# Reading a minibinder interface on a DUF6471 protein

The target is a DUF6471 domain-containing protein from Cellvibrionaceae: MSERYKDPVMQEVIRRTIRAAMVEENIGYRELSDRLAKAGVQQKESTLRTKISTGIMTSSLFLHLLHATKVRTLDMAALMMKYQNLSDEIMDD

The starting design is a 91-residue minibinder: SEAIERIRSLFDRVRDGNDPEAERELAAALVDLAMKGDDSISEDDMDELFRQAEALMLDRMKNPARAGAGSEVLDEIFFFMLHRFFQNDDQ

Predicted starting complex, target first:
Amino acid sequence: MSERYKDPVMQEVIRRTIRAAMVEENIGYRELSDRLAKAGVQQKESTLRTKISTGIMTSSLFLHLLHATKVRTLDMAALMMKYQNLSDEIMDD
Amino acid sequence: SEAIERIRSLFDRVRDGNDPEAERELAAALVDLAMKGDDSISEDDMDELFRQAEALMLDRMKNPARAGAGSEVLDEIFFFMLHRFFQNDDQ
């Protein structure tokens, strides 16, 4: 079994964090890819779509995505709350 | 391994409650493990530690009256969980 399937809750937390940032900034994957490219980060639109839809990405890409979507702060308590809520929805007992 | 047994003991003390020193020591040990690694701790044991950290965090969030050291300890525990999660991807 892939180690990536061992924490679907965290994958969903990451996915929702980036998706919410994209909605707030009102941009799609093409604009996101363009912004990353201007910062020297080469990620094709199709690759971004896959990585963001699965929540599986490197920590470096996650930080670049936060920057490209104009997220300037991460609230640890809010992330933990998101984890808790999703844990109730995703994980069985 | 002595490292994993120590951390397991700290988890036991923290779950028993009312031990702020154990909570701070546990948080520090988990953060240190995330930052430095420990070759004596297997991937299966790291997964065990992740699950224990998760259970503790969720328990304390649902039962805040039982939190001894407060939110700072929870932040360190969640940092360990995040770091462990991303370590599997950072290749």
């Amino acid at each position: 079994m892939s180690e990536r399937y061992k924490d679907p809750v965290m994958q969903e937390v990451i996915r929702r964090t980036i998706r919410a940032a994209m909605v707030e900034e009102n941009i799609g994957y093409r604009e996101l890819s363009d912004r990353l490219a201007k910062a020297g980060v080469q990620q094709k639109e199709s690759t971004l779509r896959t990585k963001i839809s699965t929540g599986i990405m490197t920590s470096s890409l996650f930080l670049h995505l936060l920057h490209a979507t104009k997220v300037r702060t991460l609230d640890m308590a809010a992330l933990m709350m998101k984890y808790q809520n999703l844990s109730d929805e995703i994980m069985d007992d | 391994s002595e490292a994993i047994e120590r951390i397991r003991s700290l988890f036991d003390r923290v779950r028993d409650g009312n031990d702020p020193e154990a909570e701070r020591e546990l948080a520090a040990a988990l953060v240190d493990l995330a930052m430095k690694g420990d070759d004596s701790i297997s991937e299966d044991d790291m997964d065990e530690l992740f699950r224990q950290a998760e259970a503790l965090m969720l328990d304390r969030m649902k039962n805040p009256a039982r939190a001894g050291a407060g939110s700072e300890v929870l932040d360190e525990i969640f940092f360990f969980m995040l770091h462990r999660f991303f370590q599997n991807d950072d290749q």

The site centres on a hydrophobic patch formed by target M10, I14, F62, M76, L79, M80 and Y83. Around it lie the target's N-terminal residues R4 to D7, its T58 and S59, and its polar Q84, S87 and D88. The binder meets this surface with helices 3 and 4.

Every structure and binding outcome here is a prediction, with no affinity measurement behind it. Each step makes script-chosen substitutions in the template, meaning the best design so far.

## The helix 3 and helix 4 face

Q: Step 1 makes F85H. What happens?

A: It is predicted to weaken binding, so F85 stays. The phenylalanine lies against target D7, M10, Q11 and I14, while histidine keeps only M10 and Q11. A smaller, more polar ring may cover the patch less well in this template.

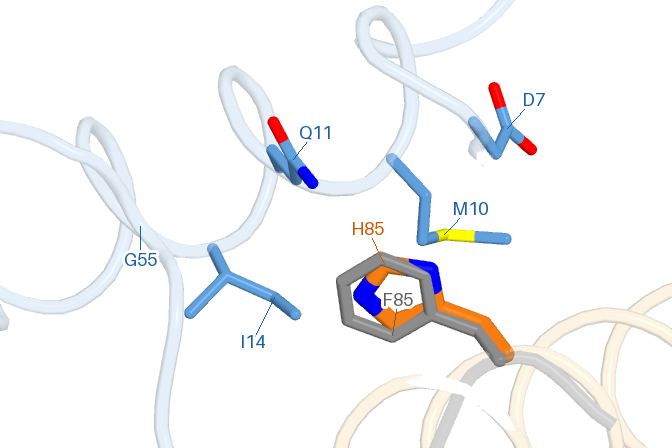
F85H, with the old side chain in gray, the new one in orange, and target D7, M10, Q11 and I14 in blue. Dashes in these pictures mark polar contacts in a single prediction; the text counts only contacts that most of the models share.

Q: How does R51M/F86W fare in step 2?

A: It comes out far behind in the prediction and is dropped. In the template, R51 hydrogen-bonds to the backbone of target K6, and F86 nestles among target I14, T58, S59 and F62. The variant cannot be placed reliably on the target. Tryptophan may be too bulky, but either substitution could be responsible.

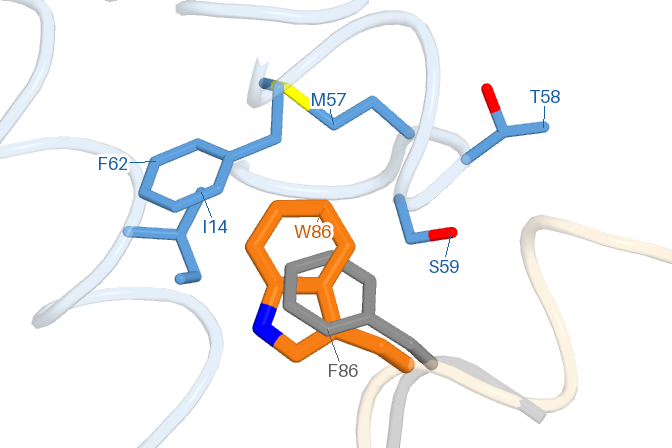
F86W, with the variant laid onto the template's pose beside target I14, T58, S59 and F62.

Q: What does D47N/L74K do in step 3?

A: The pair is predicted to bind worse and is discarded. Binder N47 only grazes target Y5, where D47 has no consistent partner. Binder L74 rests against target M80, which lysine scarcely reaches. Losing that hydrophobic contact is a plausible cost, though it is not isolated.

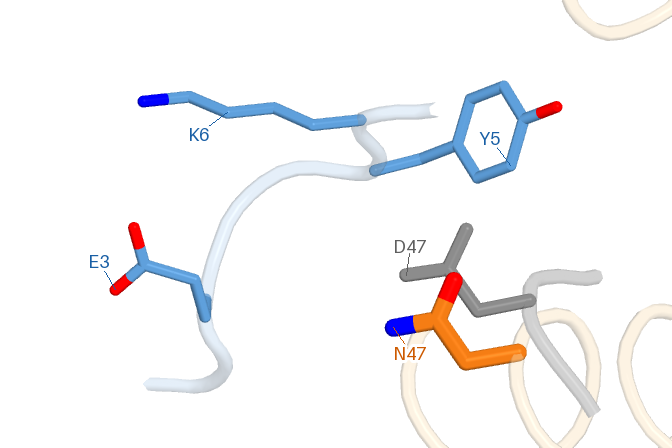
D47N near target E3, Y5 and K6.

Q: And M57F/D89A, in step 4?

A: This is predicted to improve binding, and both substitutions enter the template. Binder F57 covers target M80 and Y83, as the methionine does. Binder position 89 only brushes the target around T58, with or without its charge. The contacts offer no clear explanation for the gain.

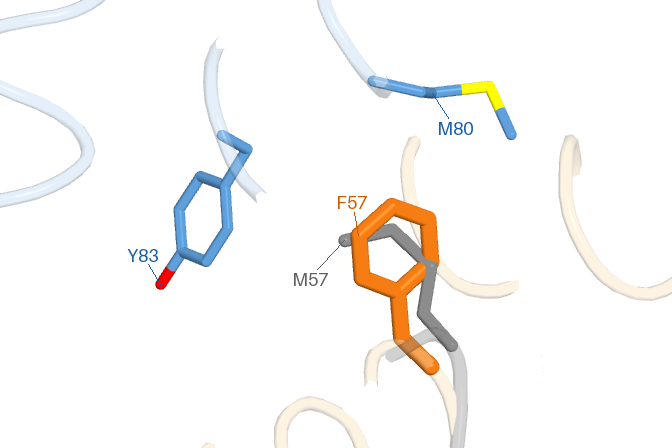
M57F beside target M80 and Y83.

Q: Step 5 tries E43K/F85M. How does it compare?

A: It is predicted to impair binding severely, and the template stands. Binder E43 has no regular partner at this stage, while F85 lies on the patch at target M10 and I14. The variant finds no dependable binding position, leaving the charge reversal and the loss of the ring both under suspicion.

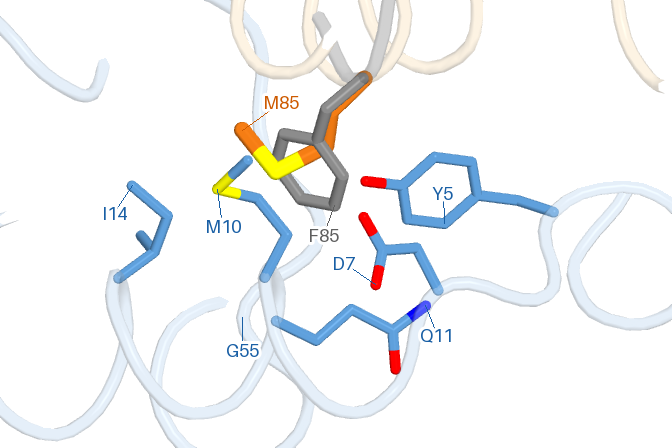
F85M with target D7, M10, Q11 and I14.

## Helix 3, target Y83 and the target's N-terminus

Q: What follows from E54R in step 6?

A: The substitution is predicted to strengthen binding and is kept. Arginine still leans on target Y83, although the glutamate's hydrogen bond to it disappears, and binder D47 now meets target Y5. Charge is the likely explanation. In the starting design E54 sits near the negative target D7, and a positive side chain should suit that neighbour better.

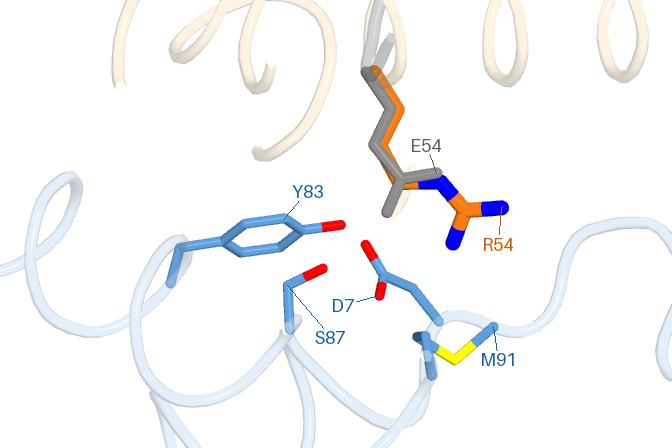
E54R among target D7, Y83, S87 and M91.

Q: Step 7 adds a hydroxyl with F50Y. What is the effect?

A: It comes out ahead in the prediction, so Y50 joins the template. Phenylalanine simply touches target D7, whereas tyrosine also hydrogen-bonds to it and reaches target Y5. Binder D47 and R51 gain contacts with Y5 too, and binder R54 forms a hydrogen bond to target Y83. The hydroxyl may help organize this polar edge.

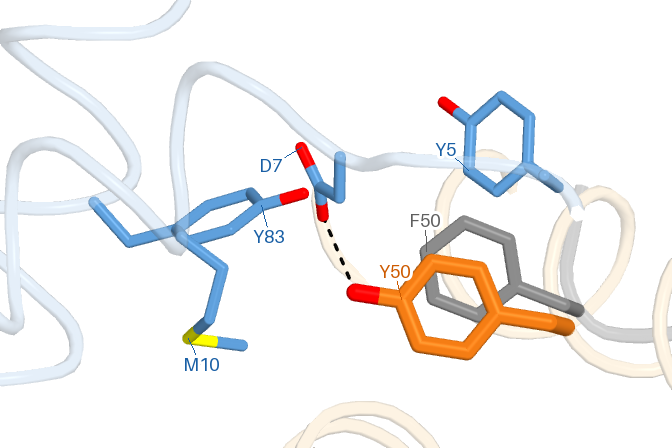
F50Y with target Y5, D7, M10 and Y83.

Q: What if step 8 restores methionine with F57M?

A: Predicted binding is about the same, and F57 remains. Either side chain covers target M80 and Y83, so the ring seems dispensable here. That hints at a role for D89A in step 4, but the template has since changed and D89A is not tested alone.

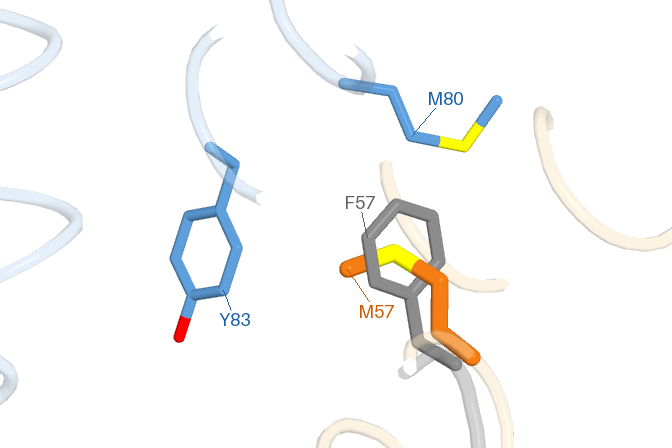
F57M beside target M80 and Y83.

Q: Step 9 lengthens an acid with D44E. How does it do?

A: The prediction hardly moves, and the template keeps D44. Aspartate forms a salt bridge with target R4, while glutamate has no lasting contact. That bridge may be worth little, as is common for charge pairs that compete with water.

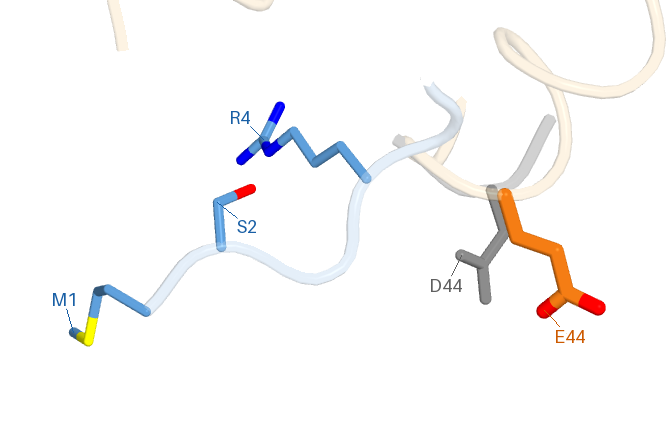
D44E near target M1, S2 and R4.

## Along helix 4

Q: Where does P20L/F85H land in step 10?

A: It comes out about level in the prediction and is not adopted. Binder position 20 stays off the interface. Binder H85 again loses target I14, but now hydrogen-bonds to the backbone of target G55. That bond may compensate in a way it cannot in step 1, where it is absent, although the template and accompanying substitution also differ.

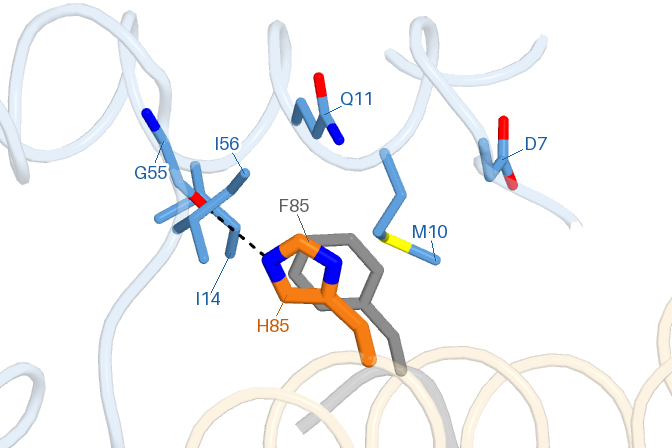
F85H with target M10, Q11, I14 and G55.

Q: What about N63D/D90S in step 11?

A: Predicted binding is essentially unchanged, so neither is retained. Binder position 63 sits in a loop and engages nothing on the target either way. Binder D90 hydrogen-bonds to the side chain and backbone of target S59, whereas serine merely skims target T58. Those bonds appear to be optional.

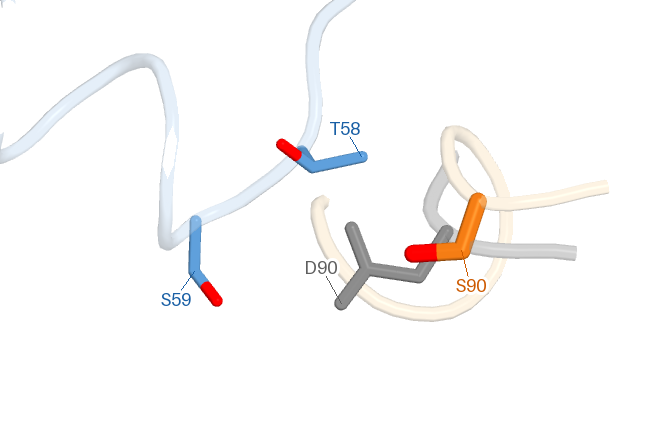
D90S beside target T58 and S59.

Q: Step 12 combines L74A/F85H. What results?

A: The variant is predicted to bind about as well as the template, which stays. By now binder L74 only grazes target M80, as does alanine, so there is probably little to lose. Binder H85 repeats its trade of target I14 for a backbone hydrogen bond to target G55.

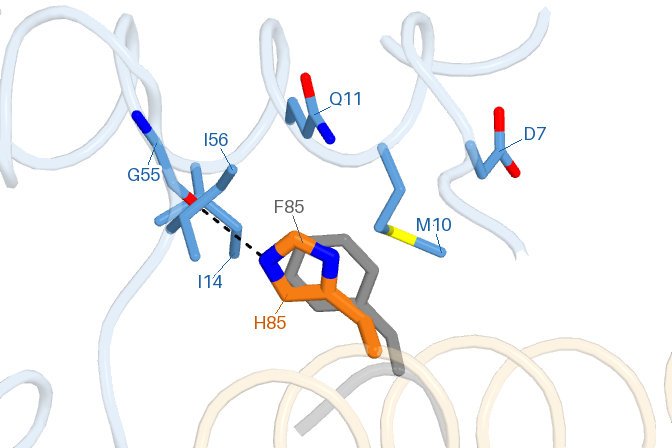
F85H among target M10, Q11, I14, G55 and I56.

Q: How does D75F affect things in step 13?

A: It makes little difference to predicted binding and is left out. The aspartate hardly reaches target M80, while phenylalanine settles against target A77 and M80. Extra hydrophobic contact does not automatically bring a predicted gain.

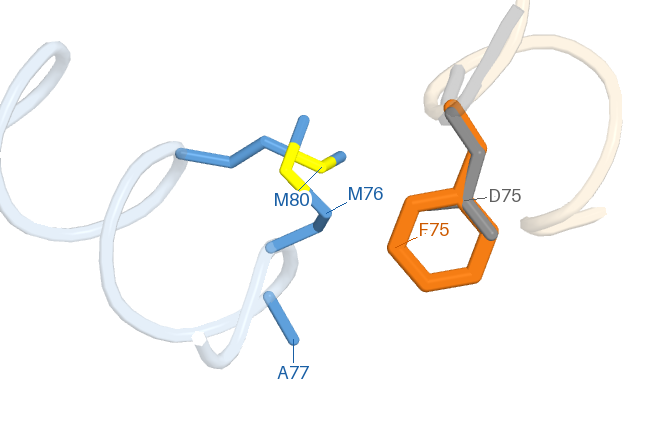
D75F near target M76, A77 and M80.

Q: Step 14 swaps hydrophobic residues with F78I. What happens?

A: It is predicted to bind far worse, so F78 is preserved. The ring spans target M10, M76, L79, M80 and Y83. With isoleucine, the binder adopts a different pose and position 78 holds no consistent contact. A shorter, branched side chain probably cannot fill the ring's place at the centre of the patch.

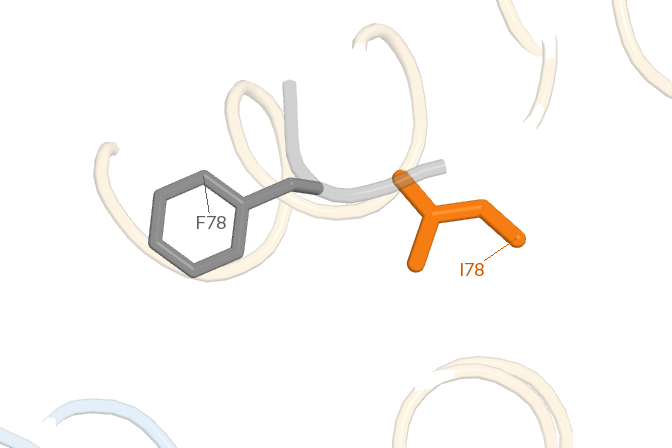
F78I, with the old binder laid onto the new pose and no target residue close enough to draw.

## The flanks of the hydrophobic patch

Q: What does Y50F/D75L bring in step 15?

A: The pair comes out behind in the prediction and is set aside. Binder F50 still touches target Y5 and D7 but cannot hydrogen-bond to D7, while binder L75 meets target M76 and M80. Given step 7, the missing hydroxyl is the likelier cause, though leucine may contribute.

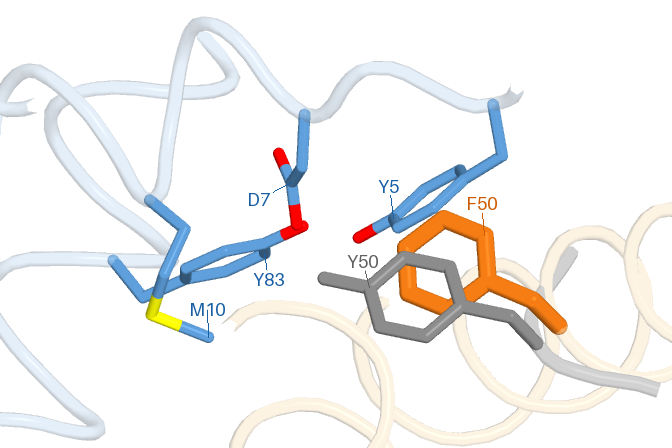
Y50F with target Y5, D7, M10 and Y83.

Q: How does F86L turn out in step 16?

A: Leucine is predicted to weaken binding and is not taken forward. It keeps contact with target S59 but loses target I14, T58 and F62. This corner seems to suit the reach and flat shape of phenylalanine.

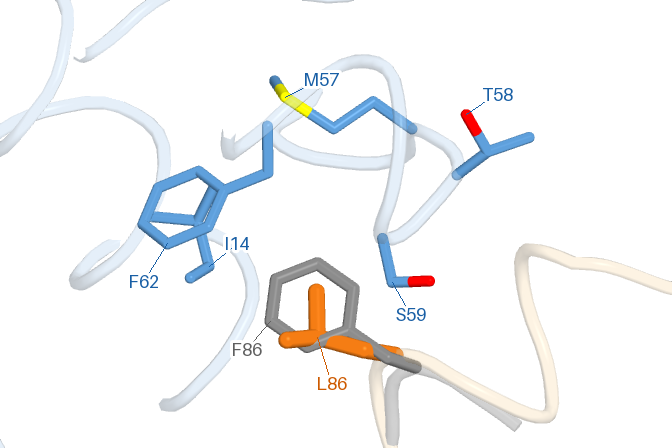
F86L beside target I14, T58, S59 and F62.

Q: Step 17 makes R54Y. What is the outcome?

A: It is predicted to impair binding greatly, and R54 stays. In this template the arginine forms a salt bridge with target D7 and hydrogen-bonds to target Y83 and S87. Tyrosine retains only the packing against Y83. As in step 6, positive charge seems to matter here.

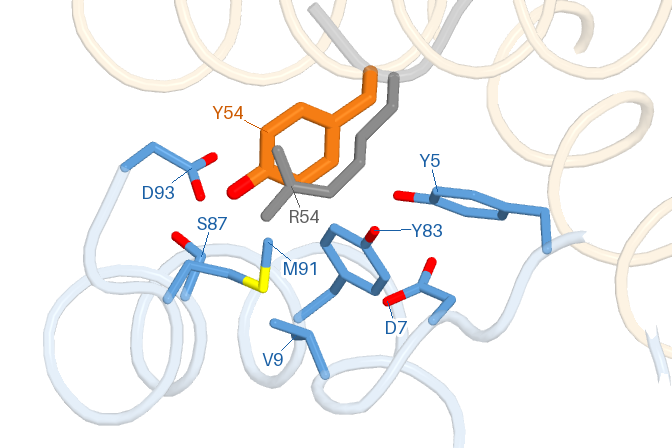
R54Y among target D7, Y83, S87 and M91.

## What the target wants

The best design carries F50Y/E54R/M57F/D89A and is predicted to bind far better than the start, with a confidently modelled interface: SEAIERIRSLFDRVRDGNDPEAERELAAALVDLAMKGDDSISEDDMDELYRQARALFLDRMKNPARAGAGSEVLDEIFFFMLHRFFQNADQ

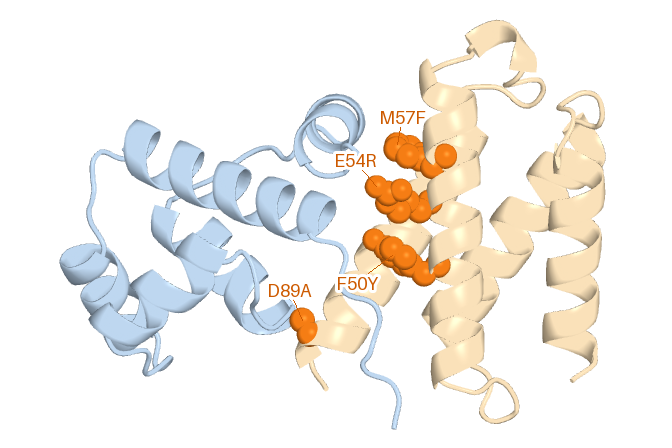
The final complex, with the target in pale blue, the binder in pale orange and side chains that differ from the start as orange spheres.

On binder helix 4, the predictions favor phenylalanine at 78, in the middle of the hydrophobic patch, and at 86, beside target I14 and F62. Binder position 85 suits phenylalanine too, with histidine tolerated in variants where it bonds to target G55.

On helix 3, they favor arginine at 54 and tyrosine at 50, offering target D7 a positive charge and a hydrogen bond donor. Either methionine or phenylalanine serves at binder position 57. The polar contacts of binder D44 and D90 appear less important, and added bulk at 75 brings no predicted benefit.

The predictions argue against replacing the rings at binder positions 78 and 86 with smaller aliphatic side chains, removing the hydroxyl at 50, or placing glutamate or tyrosine at 54. Tryptophan at 86 and methionine at 85 also merit caution, though each appears only alongside another substitution.